Side-chain replacements in a nanobody against methylated-DNA--protein-cysteine methyltransferase

Target, methylated-DNA--protein-cysteine methyltransferase: MDGAGFQGRVAAAVAAIPPGTVSTYGEVAVEAGFTTGASRAVGNVLQRVEGLPWWRVVTASGRLVPGLEERHAQLLRAEGVALSAGRVGLPGARRPASSARPPAGEHR

Starting nanobody, numbered sequentially along the chain: EVQLVESGGGQVETGGSLRLSCQASGSVSSIRVIAWFRQRPGKEREFVATIRAADGSTTYGSSVKGRFTISRDNAKSTVYLQMNSLKPEDTAVYYCYALRRGSGSWGQGTQVTVSS

The predicted pose of the binder on its target:
Amino acid sequence: MDGAGFQGRVAAAVAAIPPGTVSTYGEVAVEAGFTTGASRAVGNVLQRVEGLPWWRVVTASGRLVPGLEERHAQLLRAEGVALSAGRVGLPGARRPASSARPPAGEHR
Amino acid sequence: EVQLVESGGGQVETGGSLRLSCQASGSVSSIRVIAWFRQRPGKEREFVATIRAADGSTTYGSSVKGRFTISRDNAKSTVYLQMNSLKPEDTAVYYCYALRRGSGSWGQGTQVTVSS
Repeated sequence: MDGAGFQGRVAAAVAAIPPGTVSTYGEVAVEAGFTTGASRAVGNVLQRVEGLPWWRVVTASGRLVPGLEERHAQLLRAEGVALSAGRVGLPGARRPASSARPPAGEHR
Repeated sequence: EVQLVESGGGQVETGGSLRLSCQASGSVSSIRVIAWFRQRPGKEREFVATIRAADGSTTYGSSVKGRFTISRDNAKSTVYLQMNSLKPEDTAVYYCYALRRGSGSWGQGTQVTVSS
């Protein structure tokens, strides 16, 4: 795999994440034209290309970088991103319990 | 395919300003992001600024935020980088980059030299 081509695509995808928003490693990989297996390679680019907004990238479950959670959270809060239980809430998260079938037919 | 041509580089004194241009041609409607990167002597490439095609939202690297402004003229398929309050540390080759779904294109680069 050509590292220079991959690095440019990932770097541009990450760099374009607006302040106050986040993307997942998988979303960045897809934007860069790769599959699920490229999430580690996204992390490598974040370490190599200077100045990228790495704090705007989280896991699919909204988890922050292990070992850096407090700094990561501070950067996100400074941009107005809300955290709940140390995680960022993401679209497509598990549906609320209200999406489950009701246990009794008479209740609405 | 997309081709990018940068222009506007040159020599300027500390505190001065320059405006770089990145003109895109080819499949320009496929571009999702235009980005500026720079490579300072002996350093890895550094993110400078982006603009998204879909909504025009912009992002900046911390070393240039507040001094550089990225903007776009869709009618001319051109993205600009206005560089103000230039410092010797801004001396670099500046590259325009176009991200498309699954691919990307670099421009040839334009030299910016900031003298003290």

All structures and binding effects here were computed rather than measured, and may be mistaken.

Mutant 1. The replacement T59->D altered a CDR2 threonine that lay against target A15 and A16 and hydrogen-bonded to the A15 backbone. The modelled interface improved, and the mutant became the running best. D59 formed a salt bridge with target R56, while binder T50 lost its own hydrogen bond to A15. The charge pairing probably outweighed the lost contacts.

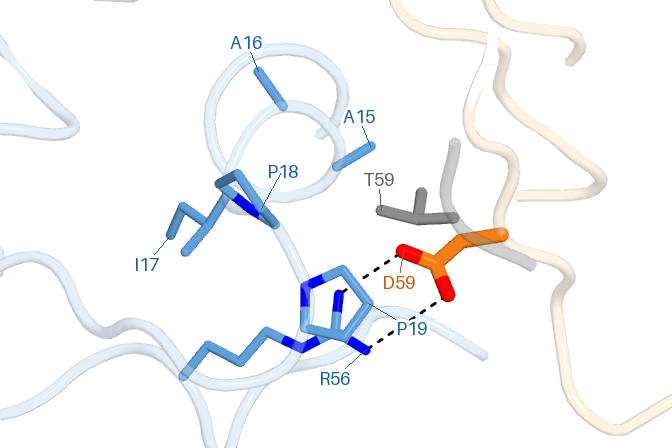
T59->D is shown near target A15, A16 and R56, with the old side chain gray, the new one orange and target residues blue. Throughout, dashed lines are the polar contacts of just the one model drawn; some don't hold up in repeat predictions, and the text doesn't count them.

Mutant 2. D59->T was combined with L99->F and R101->Y in CDR3. Binder D59 had paired with target R56, L99 had rested on target A12 and A13, and R101 had no stable partner. The calculation strongly disfavored the combination. No reliable binding arrangement emerged, so the loss of charge could not be separated from the effects of adding aromatic rings.

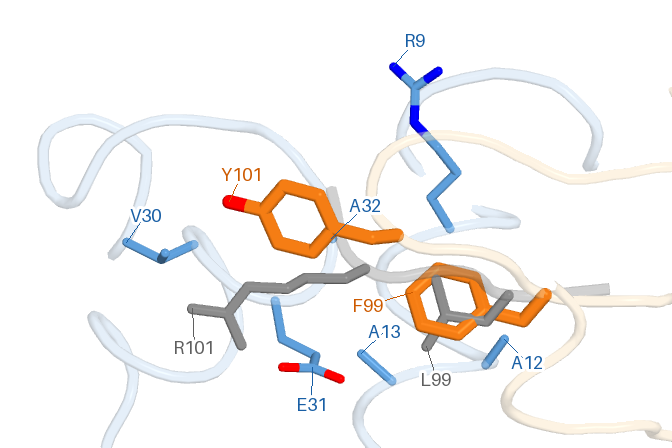
L99->F and R101->Y are shown with target R9, A12, A13 and E31.

Mutant 3. Y97->F removed the hydroxyl from a CDR3 ring lying against G8, R9 and A12 on a target helix. This mutant outperformed the running best by a wide margin in silico and took its place. F97 touched the same residues. Glycine and alanine leave a shallow, largely nonpolar surface, where a hydroxyl may have cost more to strip of water than it repaid.

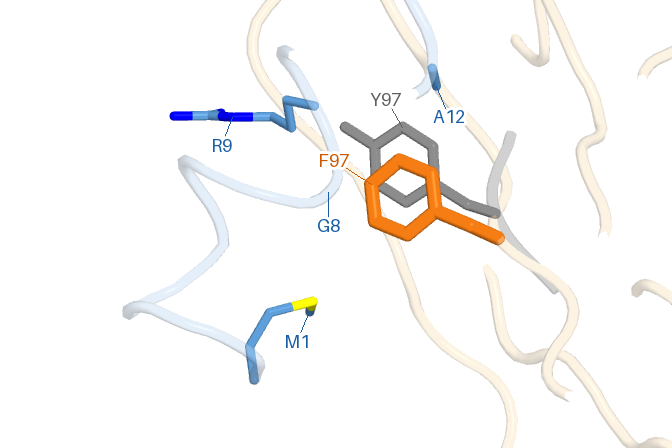
Y97->F is shown with target G8, R9 and A12.

Mutant 4. D59->A, S103->R and S105->V replaced the partner of target R56 and two CDR3 serines, of which S103 grazed target R9 and S105 made no lasting contact. The modelled interface deteriorated sharply. None of the new side chains engaged the target steadily, and the nanobody shifted, losing the contact of its F37 with target V49 and hydrogen bonds to the target's E50 and A16 backbones. Losing the salt bridge and introducing a positive charge near R9 could both have contributed.

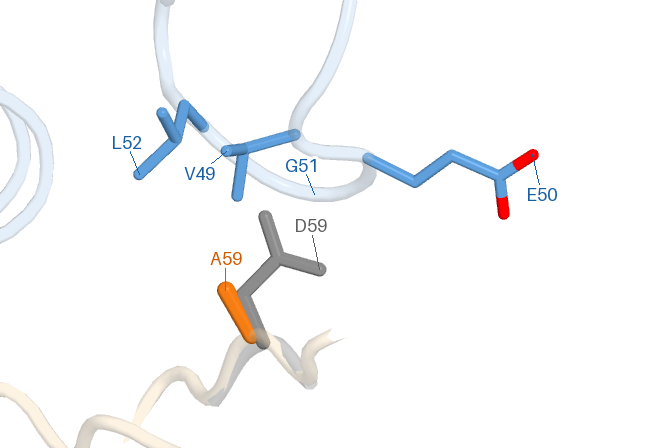
D59->A is shown with target V49, E50, G51 and L52, the old binder being superimposed on the new pose.

Mutant 5. F97->V, G102->P and S103->T were made together in CDR3. F97 had covered target G8, R9 and A12, the G102 backbone had hydrogen-bonded to R9, and S103 had brushed it. The mutant underperformed badly in silico. V97 reached only A12, P102 lightly touched target A32 and G33, and T103 stayed at the edge of R9. Valine was probably too small to cover the helix, though proline may also have distorted the loop.

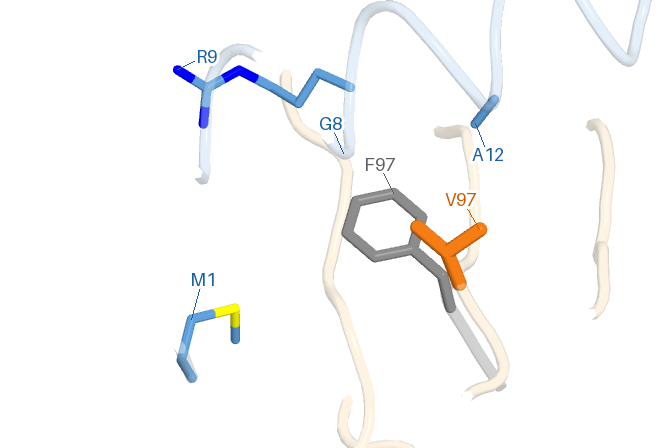
F97->V is shown with target G8, R9 and A12.

Mutant 6. R32->K exchanged the CDR1 residue that formed a salt bridge with target E31. The calculation showed no clear preference, and the running best stood. Lysine kept the bridge, suggesting that either positive side chain could serve.

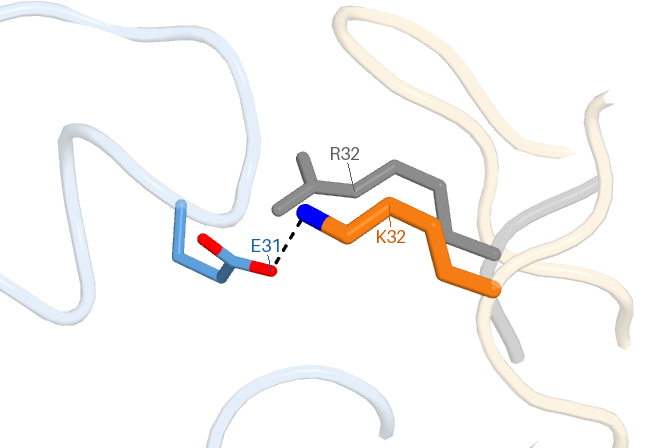
R32->K is shown with target E31.

Mutant 7. V28->I enlarged a CDR1 side chain that had no consistent contact with the target. The modelled interface was essentially unchanged, and the replacement was not kept. Isoleucine also stayed clear of the target, presumably leaving its extra carbon nothing to act on.

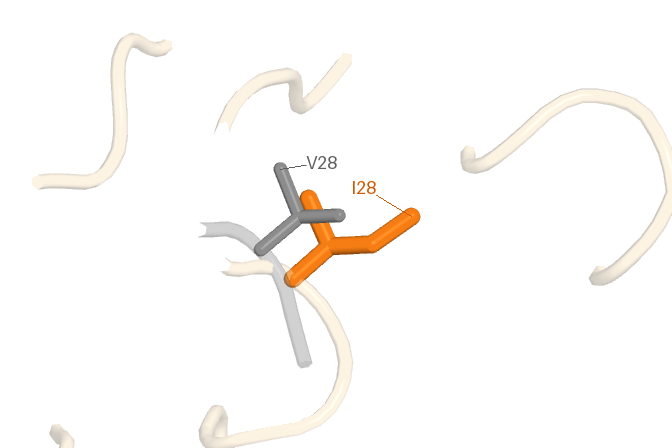
V28->I is shown, with no target residue near enough to draw.

Mutant 8. R32->K was joined by R100->E and S103->G. Binder R32 had paired with target E31, R100 had no regular partner, and S103 had skimmed target R9. The calculation favored this mutant, and all three replacements passed into the running best. K32 kept the salt bridge and added a hydrogen bond to the E31 backbone. E100 remained unengaged, G103 still skimmed R9, and binder G102 lost its hydrogen bond to R9. Since R32->K alone had been neutral, the altered charge or flexibility of CDR3 may have helped, but no single replacement could be credited.

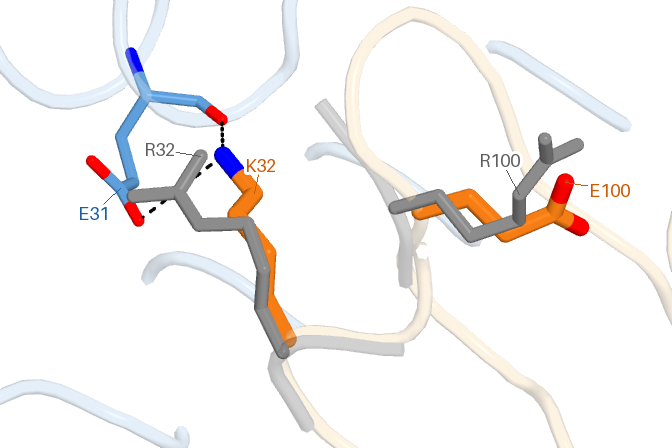
R32->K and R100->E are shown with target E31.

Mutant 9. G102->Q added a side chain where the binder's CDR3 only brushed target R9. It performed about as well as the running best in silico and was not adopted. Q102 found no steady partner, so this position apparently tolerated glutamine without profiting from it.

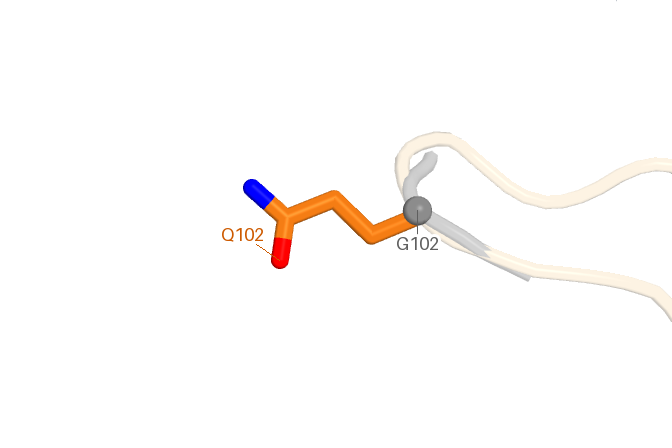
G102->Q is shown, with no target residue within drawing range.

Mutant 10. D59->T, F97->Y and L99->F changed the binder's partner for target R56, its ring over G8, R9 and A12, and its leucine against R9, A12 and A13. The calculation heavily disfavored the result and gave no dependable placement of the nanobody. The first two replacements undid earlier gains, so the effect of F99 remained uncertain.

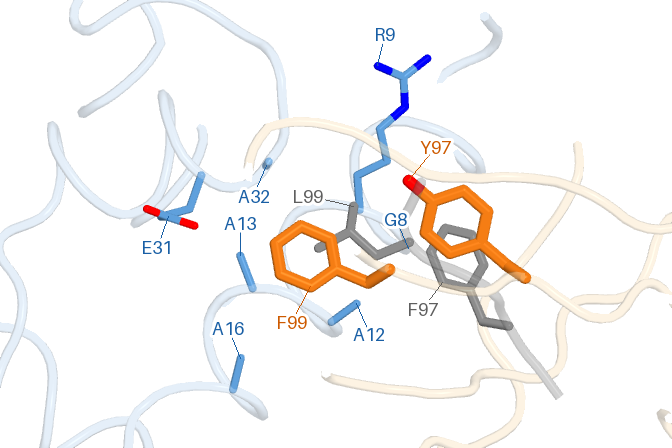
L99->F and F97->Y are shown with target G8, R9, A12 and A13.

Mutant 11. G104->N replaced a CDR3 glycine in slight contact with target R9. The modelled interface deteriorated greatly. Yet N104 lay more fully against R9, and binder R52 gained a hydrogen bond to the target's A15 backbone. These contacts did not explain the result; the loop may have needed glycine's small size or backbone freedom.

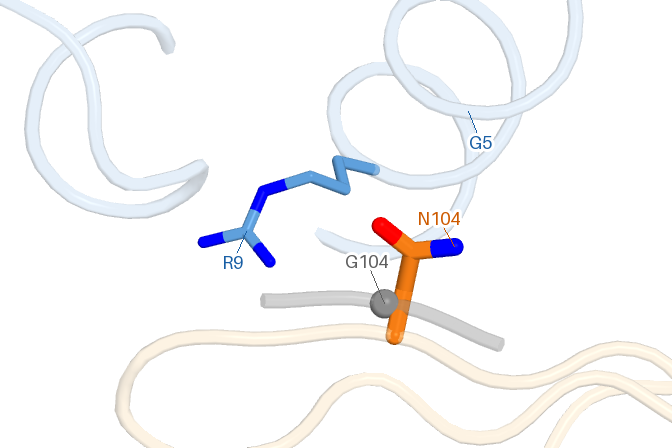
G104->N is shown with target G5 and R9.

Mutant 12. G103->L put a bulky nonpolar group on the neighboring glycine, also at the fringe of target R9. The mutant underperformed in silico. L103 still only grazed R9. Binder R52 and W106 gained contacts with target A15 and A4, respectively, but binder K32 lost its hydrogen bond to the target's E31 backbone. Leucine may have constrained the loop while burying little surface.

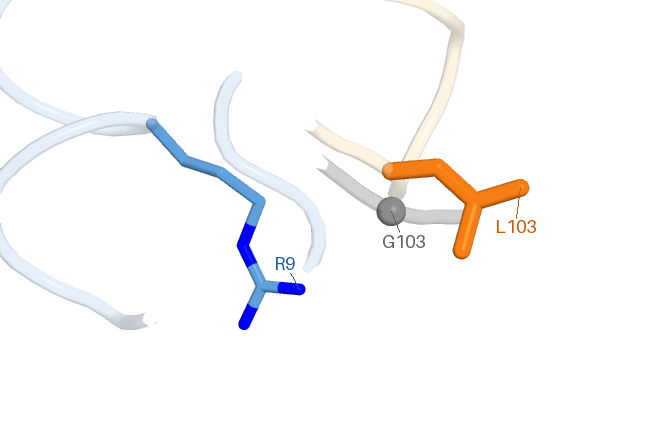
G103->L is shown with target R9.

Mutant 13. F97->Y, G102->R and G103->S altered the ring over target G8, R9 and A12 and two glycines that lightly touched R9. This combination fell far below the running best in the calculation. Y97 no longer reached G8, R102 skimmed target V30 to F34, and S103 remained marginal. Binder L99 lost contact with R9, and backbone hydrogen bonds to target E31 and E50 disappeared. The restored hydroxyl was a plausible cause, though the loop replacements could have shared the blame.

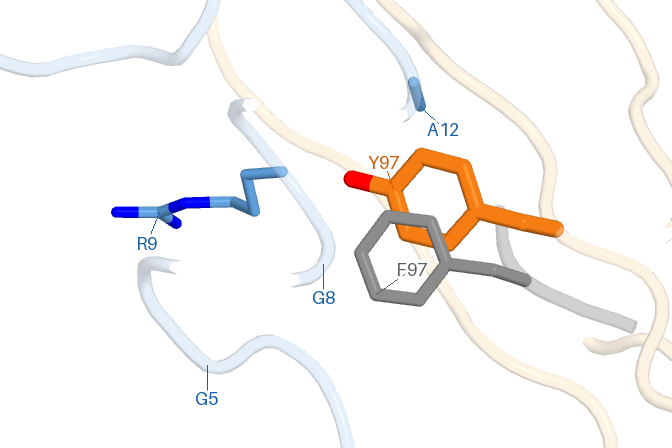
F97->Y is shown with target G5, G8, R9 and A12.

Mutant 14. K32->F, L99->F and G103->H replaced the lysine bonded to target E31, the leucine against target R9, A12 and A13, and a glycine bordering R9. In silico, the mutant underperformed severely. F32 only brushed target A16 and E31, F99 kept the leucine's contacts, and H103 stayed peripheral. Binder R101 took up a salt bridge with E31, and G102 bonded to its backbone. These gains apparently could not offset the loss of lysine, the added bulk, or both.

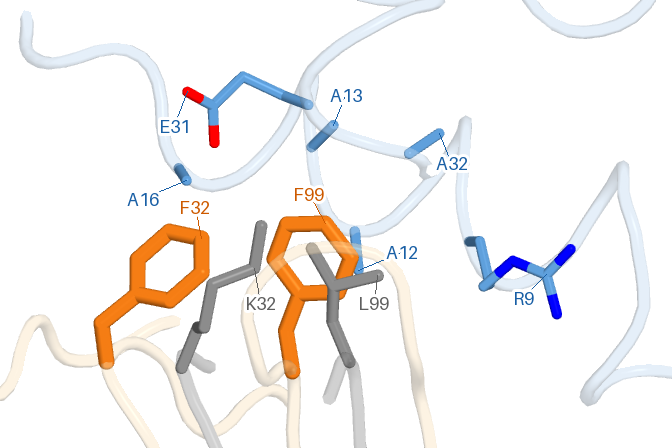
L99->F and K32->F are shown with target R9, A12, A13, A16 and E31.

Mutant 15. F97->Y alone returned the hydroxyl to the binder's ring over target G8, R9 and A12. The calculation strongly disfavored it. Y97 kept those contacts and even hydrogen-bonded to the R9 backbone, while binder K32 lost its bond to the target's E31 backbone. Together with mutant 3, this suggested that the site preferred a nonpolar ring even when the hydroxyl found a partner.

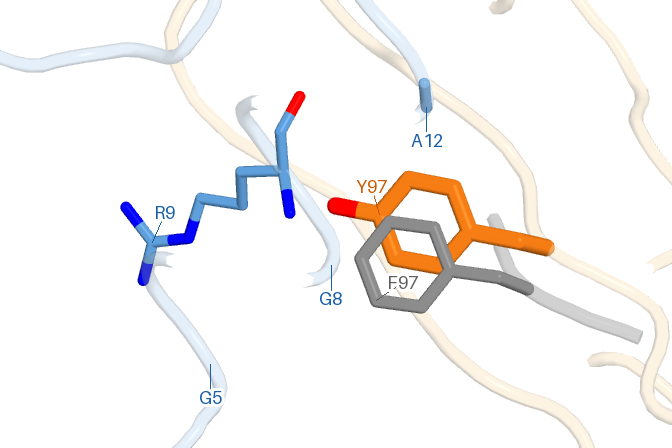
F97->Y is shown with target G5, G8, R9 and A12.

Mutant 16. G103->E placed a negative charge on the binder at a position grazing target R9. The modelled interface deteriorated. E103 formed no salt bridge, and although binder G102 regained its hydrogen bond to R9, K32 lost its bond to the target's E31 backbone. Since leucine had also underperformed here, the position probably favored glycine's compactness or flexibility.

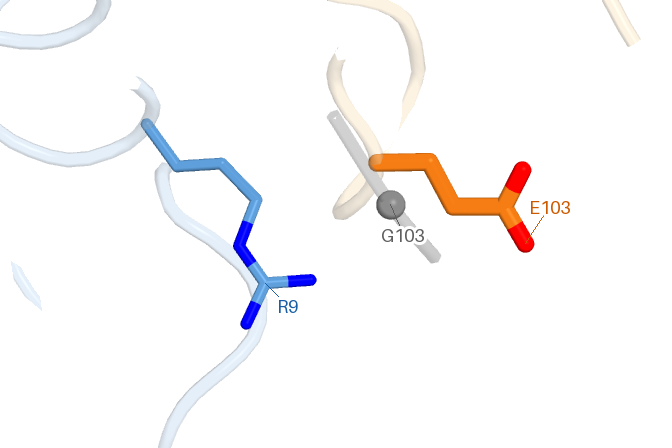
G103->E is shown with target R9.

Mutant 8 was the overall best, carrying R32->K, T59->D, Y97->F, R100->E and S103->G, and it far outperformed the starting nanobody in silico.

Final sequence: EVQLVESGGGQVETGGSLRLSCQASGSVSSIKVIAWFRQRPGKEREFVATIRAADGSTDYGSSVKGRFTISRDNAKSTVYLQMNSLKPEDTAVYYCFALERGGGSWGQGTQVTVSS

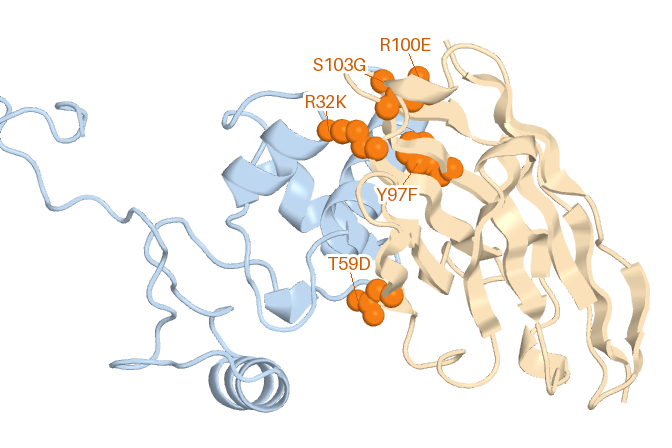
The final complex is shown with the target pale blue, the binder pale orange and the replaced side chains as orange spheres.

Against this target, the predictions favored nonpolar cover for the helix bearing G8, R9, A12 and A13, supplied by binder F97 and L99. They also favored complementary charges: aspartate at binder position 59 for target R56, and lysine or arginine at binder position 32 for target E31. The rest of the modelled interface was never varied. It included binder V33, T50 and R52 at target A15 and A16, framework F37 and F47 at target A11, A15, V49, G51 and L52, and backbone hydrogen bonds from binder R45 and F47 to target E50.

The predictions argued against tyrosine at binder position 97, leucine or glutamate at 103, and asparagine at 104, favoring glycine at the latter two positions. Valine at 97 and phenylalanine at 32 or 99 appeared only in strongly disfavored combinations, so they remained suspect without being individually shown to do harm.